User: The target is a DUF4258 domain-containing protein from Pseudomonadota.

Target sequence: MKPSATYTMHATQRMHERGITQAHTQIVLKYGEINCDSYVLNQKNTQKTIHDLQKNCRKATPSQQASLQHDLKILKQILDKGGVVVVEYNNAVLTCYNFNSHKRRKNYHR

Starting nanobody, numbered sequentially: DVQLQESGGGLVQAGGSLRLSCAASGSDYSFDGSGWWRQAPGKEREFVARIIVFGNTYLADSVKGRFTISIDSAENTLALQMNRLKPEDTAVYYCFARYYAAYWGQGTQVTVSS

The predicted pose of the binder on its target:
Amino acid sequence: MKPSATYTMHATQRMHERGITQAHTQIVLKYGEINCDSYVLNQKNTQKTIHDLQKNCRKATPSQQASLQHDLKILKQILDKGGVVVVEYNNAVLTCYNFNSHKRRKNYHR
Amino acid sequence: DVQLQESGGGLVQAGGSLRLSCAASGSDYSFDGSGWWRQAPGKEREFVARIIVFGNTYLADSVKGRFTISIDSAENTLALQMNRLKPEDTAVYYCFARYYAAYWGQGTQVTVSS
């Protein structure tokens, strides 16, 4: 079993409250835009990531394709949630939250 | 069990260029989601660049237009091309991989003299 990030008690509480799984947080950490200690997948960059991974899947080995399909499944869940933000420092997830859908709607109208 | 090794650092005059490379151990390693961070003396580590997949990259504002991140598929290495270097770019540069957790290389020193 490969090592994974640790989760603080605060982060675990927030994940439970907000319907965010460890799989969600790992995908955000893998593909998110970094702003200081925050990793961000909003609707726009999640859609772009899904599109780009689908385009790259055709050249992957069977092992790589299985990993990509897992990531795509979780990315689609993140997209359905409207995005996810994860705060991580020194391999510890400190907190996470759903991306603000009210702020996202305002960004759409810009 | 991912081991990362950086290379390509050194001393360069302002305005010059350097190319950093990062190699990973392991036969199935993918650099998707990997990138570079840097740390100057007395400062916190700061994000530099990240590649999600070919053609999808994130760059810190301070390096946009000057740095390019890429994966060399033939060599299976992660590269950071650094152009128009400034003294402010002086730091230890770390390759990182996101493979369940963040894995860091040992770092390579980049020094930009005025």

Advisor: Every structure here is computed, so read each effect on binding as a prediction rather than a measurement.

User: Taking the starting design as the reference, would R98P with Y100A leave binding unaffected?

Advisor: No, predicted binding drops sharply. In CDR3, R98 lies against target L29 and K30, hydrogen-bonds to Y39 and forms a salt bridge with E88, while Y100 rests on target K2. Proline and alanine lack that reach and polarity, but the variant has no reliable pose to show which loss matters.

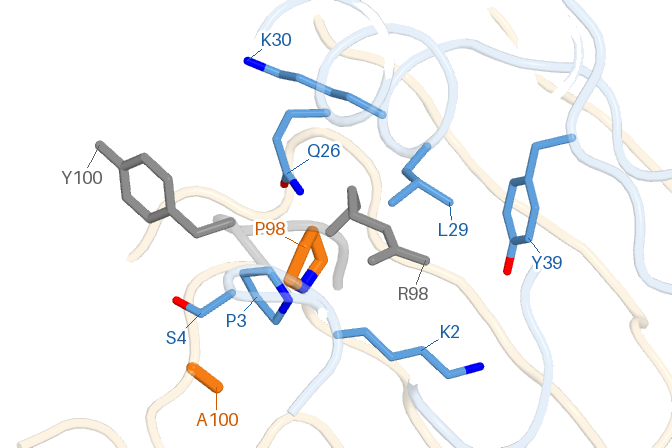
R98P and Y100A near target K2, L29, K30 and Y39, with old side chains gray, new ones orange and target residues blue. Here and below, any dashes link polar atoms that lie close in one sampled model; only those that persist from model to model count as bonds in the text.

User: Choose one label for R50L with Y58S: beneficial, detrimental or neutral.

Advisor: Strongly detrimental in the prediction, with no dependable placement. In CDR2, R50 hydrogen-bonds to the backbone of target L29, K30 and G32, which a leucine side chain cannot do. Serine also removes the Y58 ring covering target G32 and E33.

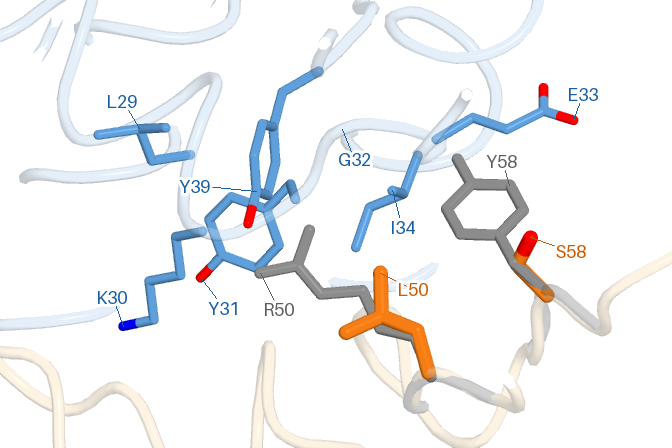
R50L and Y58S, overlaid on the reference pose near target L29 through I34.

User: Should A101R be considered a downgrade from the reference?

Advisor: No, it is predicted to be a lateral move. CDR3's A101 only grazes target P3 and N91. Arginine settles against N91, and binder F54 picks up target L68, but neither brings a clear benefit.

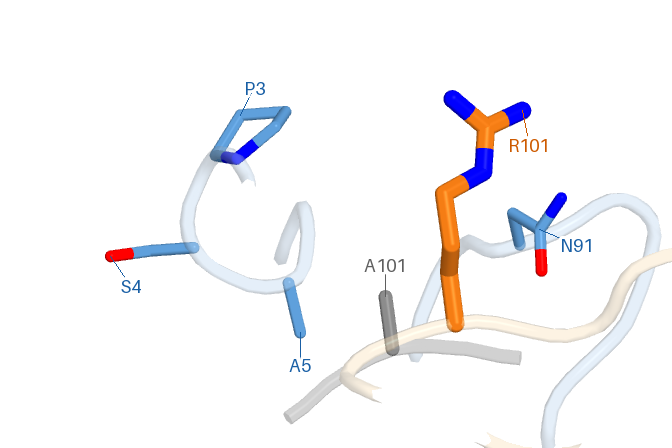
A101R beside target P3, S4, A5 and N91.

User: Would Y58T tighten or loosen the grip on the target?

Advisor: Loosen it greatly, according to the model, which cannot settle on a pose. This replacement alone is enough, perhaps because short, branched threonine cannot reach over target G32 and E33 as tyrosine does.

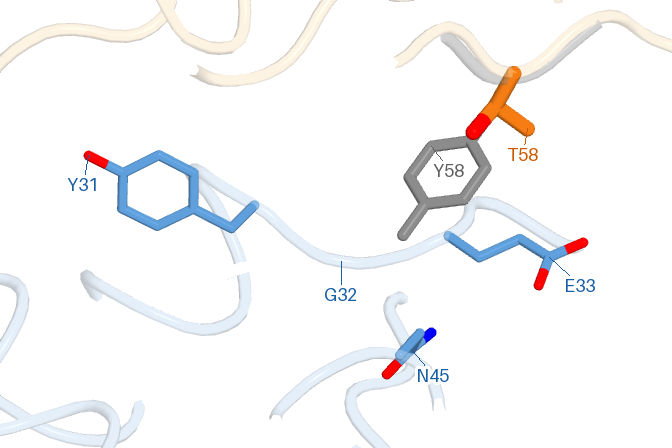
Y58T, overlaid on the reference pose near target G32 and E33.

User: True or false: Y58L with R98I makes the nanobody a weaker binder.

Advisor: True, it is predicted to be far weaker, and its placement is uncertain. The ring over target G32 and E33 goes, and isoleucine cannot reproduce R98's polar bonds to target Y39 and E88. Either change could be responsible.

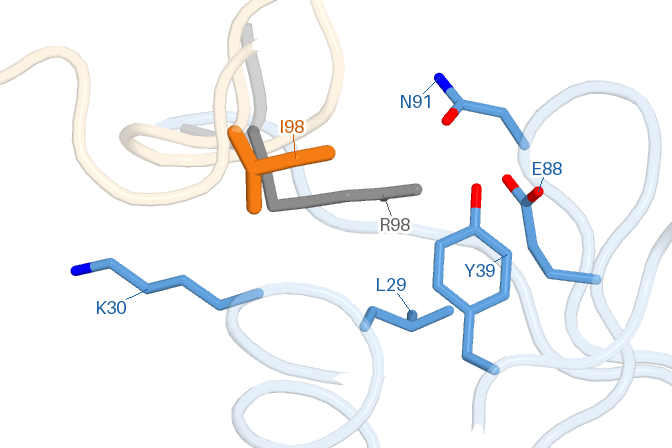
R98I, overlaid on the reference pose near target L29, K30, Y39 and E88.

User: Is it true that V53P would leave binding unaffected?

Advisor: Yes, predicted binding is essentially unchanged. In CDR2, valine touches target D52 and L53, whereas proline sits against target K30 and Y31. Neighboring binder F54 takes up target L53 and L68, so the exchange appears even. The starting design remains the reference.

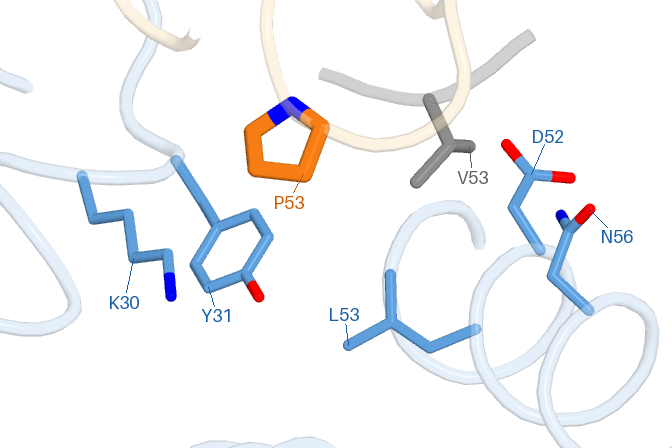
V53P among target K30, Y31, D52 and L53.

User: Which label fits I52T with Y58L: beneficial, detrimental or neutral?

Advisor: Detrimental, by a large computed margin, with no trustworthy pose. CDR2's I52 lies against target Y31, and threonine offers that ring less nonpolar surface. Leucine again replaces the tyrosine over target G32 and E33, so the effects cannot be separated.

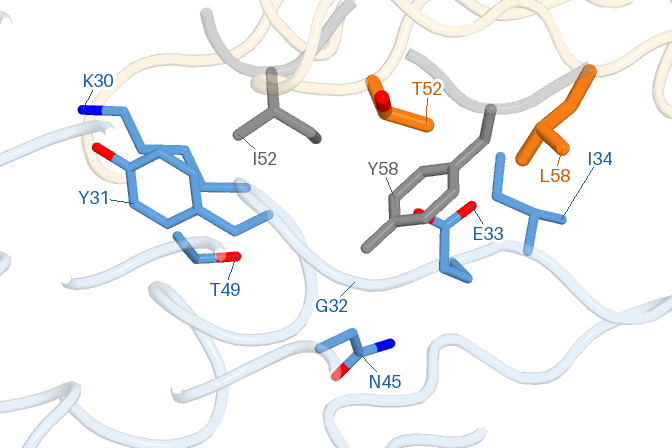
I52T and Y58L near target Y31, G32 and E33.

User: Would R50D with Y103Q count as a downgrade?

Advisor: Yes, a severe predicted downgrade that leaves the pose unresolved. Aspartate is short and negative, a poor match for the target backbone oxygens that R50 binds. CDR3's Y103 only brushes target P3, making R50D the likelier cause.

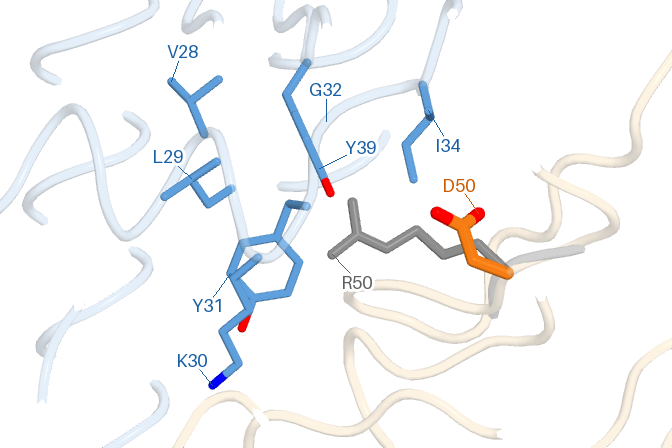
R50D, overlaid on the reference pose near target L29, K30 and G32.

User: Would A101D with A102V tighten or loosen the grip?

Advisor: Neither, the model suggests. Aspartate trades faint contact with target P3 and N91 for faint contact with S4 and A5, and position 102 loses its backbone hydrogen bond to N91. Elsewhere, binder V53 leaves target L53, while binder N56 gains hydrogen bonds to target K48 and T49, possibly compensating.

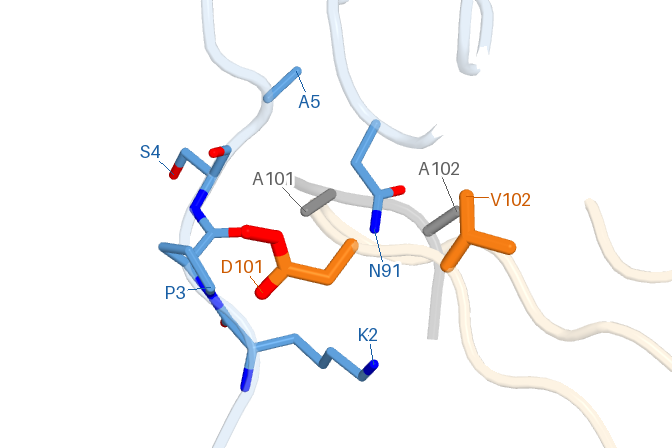
A101D and A102V near target P3, S4, A5 and N91.

User: True or false: R50Y with Y103R weakens binding.

Advisor: True, predicted binding is much weaker, with no convincing pose. Tyrosine has bulk, but its hydroxyl cannot replace arginine's network with the backbone of target L29, K30 and G32. Y103R changes a residue with little target contact, so suspicion again falls on position 50.

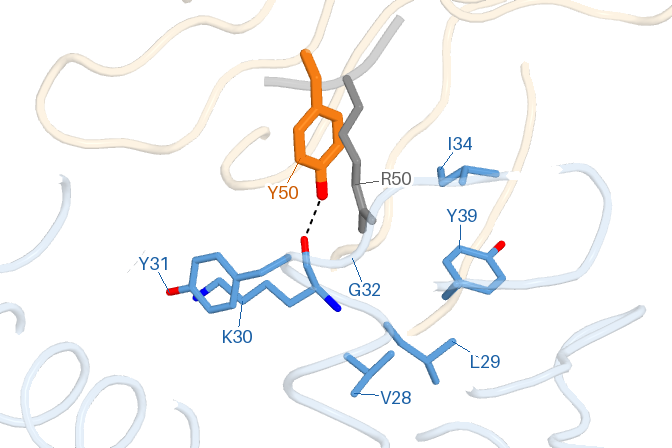
R50Y near target L29, K30, G32 and Y39.

User: Would Y58Q leave binding unaffected?

Advisor: No, predicted binding rises. Where tyrosine covers target G32 and E33, glutamine lies along E33 and I34 and hydrogen-bonds to the I34 backbone. Reach combined with a polar tip probably suits this strand, as threonine, serine and leucine each lack one or the other. The gain comes despite binder R98 losing its salt bridge to target E88, and binder A102 its bond to target N91. This variant becomes the reference.

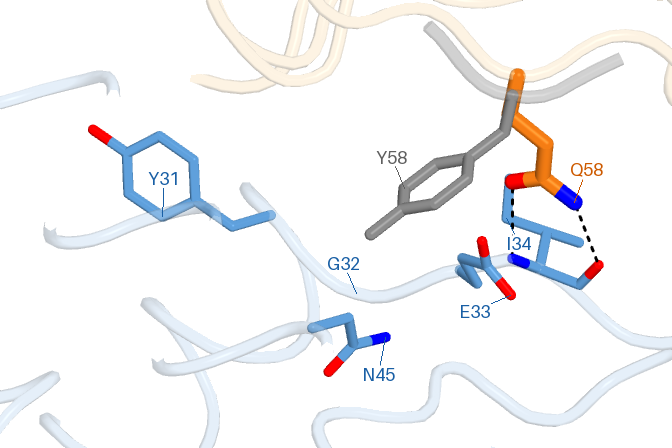
Y58Q beside target G32, E33 and I34.

User: Is G33R with Y103V beneficial, detrimental or neutral?

Advisor: Detrimental, as modeled. CDR1's G33 hardly meets target K30, but arginine presses against it, bringing positive charges together. Valine gives up the contact Y103 makes with target K2 and P3 in this reference. Binder F54 gains contacts while V53 and R98 lose some. Both repulsion and lost packing may contribute.

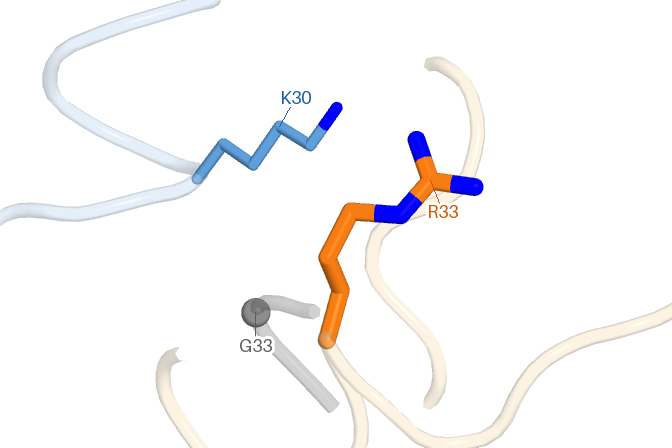
G33R next to target K30.

User: Should I52A with F54W be considered a downgrade?

Advisor: Yes, a large one in the prediction. CDR2's F54 only skims target N56, whereas tryptophan spreads across target L53, N56, K59, A60 and L68, with a backbone hydrogen bond to N56. Alanine still touches target Y31, but binder V53 loses target Y31, D52 and L53. The big ring may displace the loop, or alanine may support it poorly.

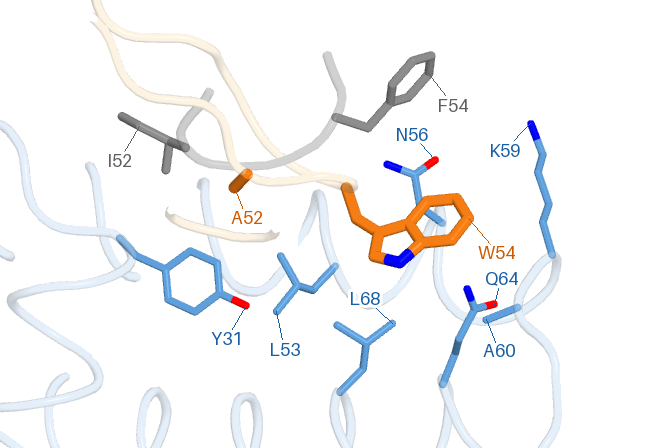
I52A and F54W near target Y31, L53, N56 and L68.

User: Would R98S with Y100A tighten or loosen the grip?

Advisor: Probably neither, as computed. Serine keeps only slight contact with target L29 and K30 and loses the hydrogen bond to Y39, while alanine leaves target K2 and grazes Y39 and E88. Binder framework residue R45 forms a salt bridge with target E88, which may compensate. R98 is therefore dispensable in this setting.

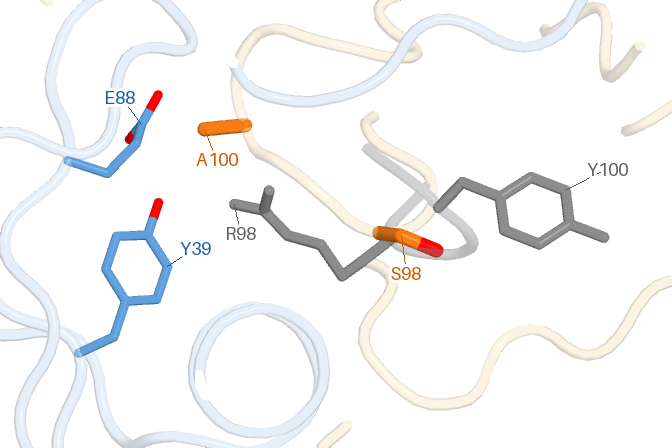
R98S and Y100A near target Y39 and E88, with the old binder overlaid on the new pose.

User: True or false: V53P with Y100G makes a weaker binder.

Advisor: False, it is predicted to be stronger. Proline exchanges target D52 and L53 for K30, keeping Y31, and glycine leaves target K2 to hover near P3, S4 and A5. The pose shifts: binder R45 forms a salt bridge with target D37 and rests on Y89, binder F54 reaches target L53, and binder R98 leaves target K30. V53P alone was neutral in the starting design, so glycine or the combination may allow this fit. Both replacements join Y58Q in the reference.

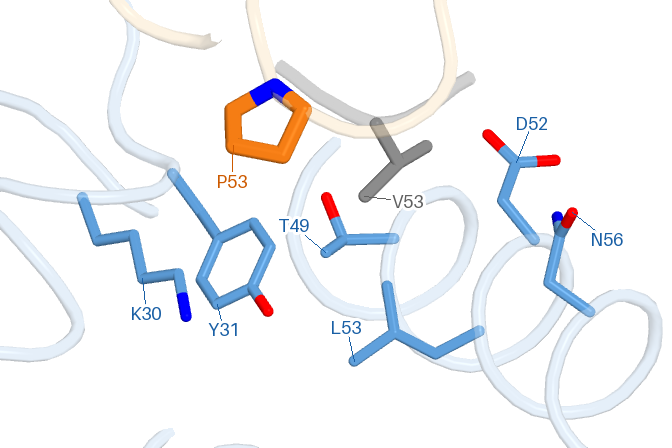
V53P near target K30, Y31, D52 and L53.

User: Is it true that I52M with Y99K would leave binding unaffected?

Advisor: Yes, expected binding hardly moves. Methionine swaps target Y31 for E33, and binder F54 adds target D52. In CDR3, lysine gives up Y99's contact with target K2, which seems to cost little. The reference stays.

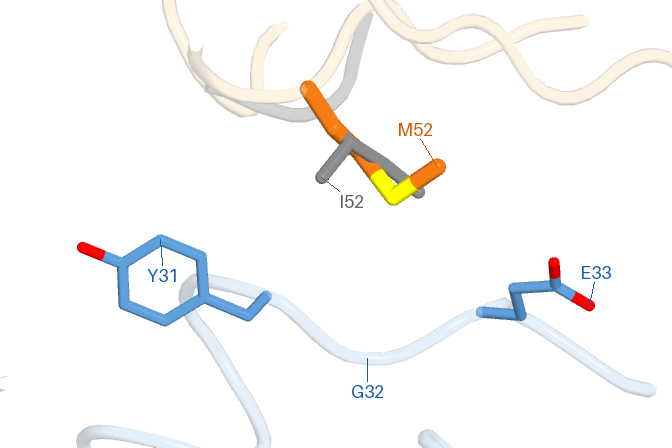
I52M beside target Y31, G32 and E33.

User: Choose a label for N56R with A101R: beneficial, detrimental or neutral.

Advisor: Beneficial, by prediction. CDR2's N56 scarcely reaches target K48 and D52. Arginine forms salt bridges with target E33 and D52, lies against K48 and hydrogen-bonds to T49. Position 101 trades a backbone hydrogen bond with target P3 for packing on P3, S4 and N91. Since A101R was neutral in the starting design, the new salt bridges are the likelier explanation, though N56R is not tested alone. Both enter the reference.

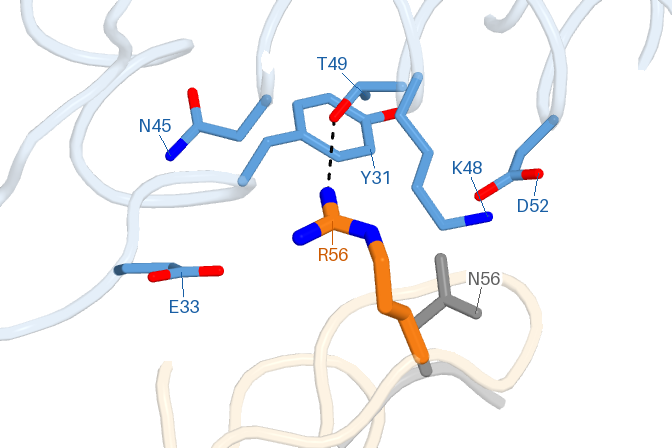
N56R among target E33, K48, T49 and D52.

User: Is Y29T with Y99R a downgrade from the reference?

Advisor: No, the prediction is essentially level, and the reference stays. CDR1 position 29 makes no lasting target contact with either side chain. Arginine at 99 loses tyrosine's contact with target K2, as lysine did, again suggesting that it matters little.

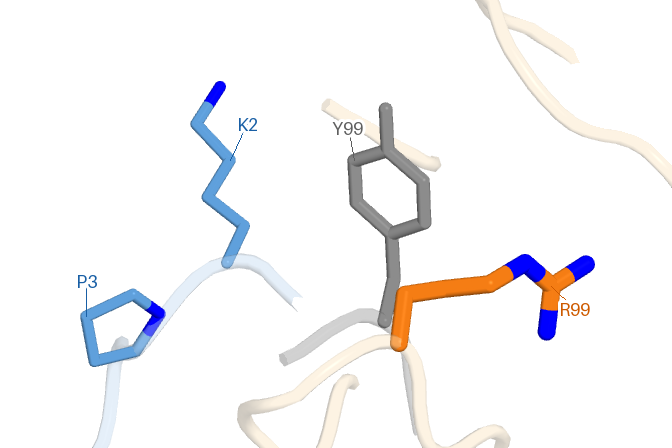
Y99R near target K2 and P3.

User: Which design is best overall, and what does this target want?

Advisor: The best carries V53P, N56R, Y58Q, Y100G and A101R. It has a confidently modeled interface and is predicted to bind far better than the start.

Final sequence: DVQLQESGGGLVQAGGSLRLSCAASGSDYSFDGSGWWRQAPGKEREFVARIIPFGRTQLADSVKGRFTISIDSAENTLALQMNRLKPEDTAVYYCFARYGRAYWGQGTQVTVSS

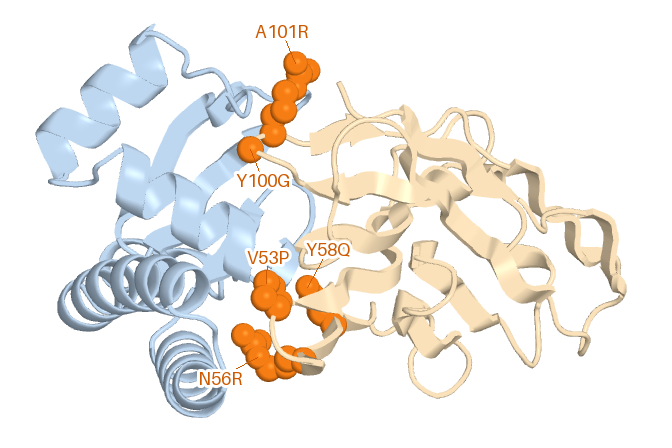
The final complex, with the target pale blue, the binder pale orange and side chains that differ from the start as orange spheres.

The predictions favor an interface centered on CDR2 and target L29 through I34. Binder R50 donates hydrogen bonds to the target backbone, Q58 reaches the backbone of target I34, and framework W37 and F47 cover that isoleucine's side chain. At 56, a long, positive side chain can span target E33 and D52. Moderately sized nonpolar residues suit 52 through 54, facing target Y31, L53 and L68.

Binder R45 pairs with target D37, and R98 with target E88, though CDR3 is more forgiving. Glycine fits at 100, where its backbone bonds to that of target A5, and positions 99, 101 and 102 tolerate change.

The predictions argue against short or purely nonpolar side chains at 58. With less certainty, because these changes came in pairs, they also discourage replacing R50, placing positive charge beside target K30, and combining a small residue at 52 with a bulky one at 54.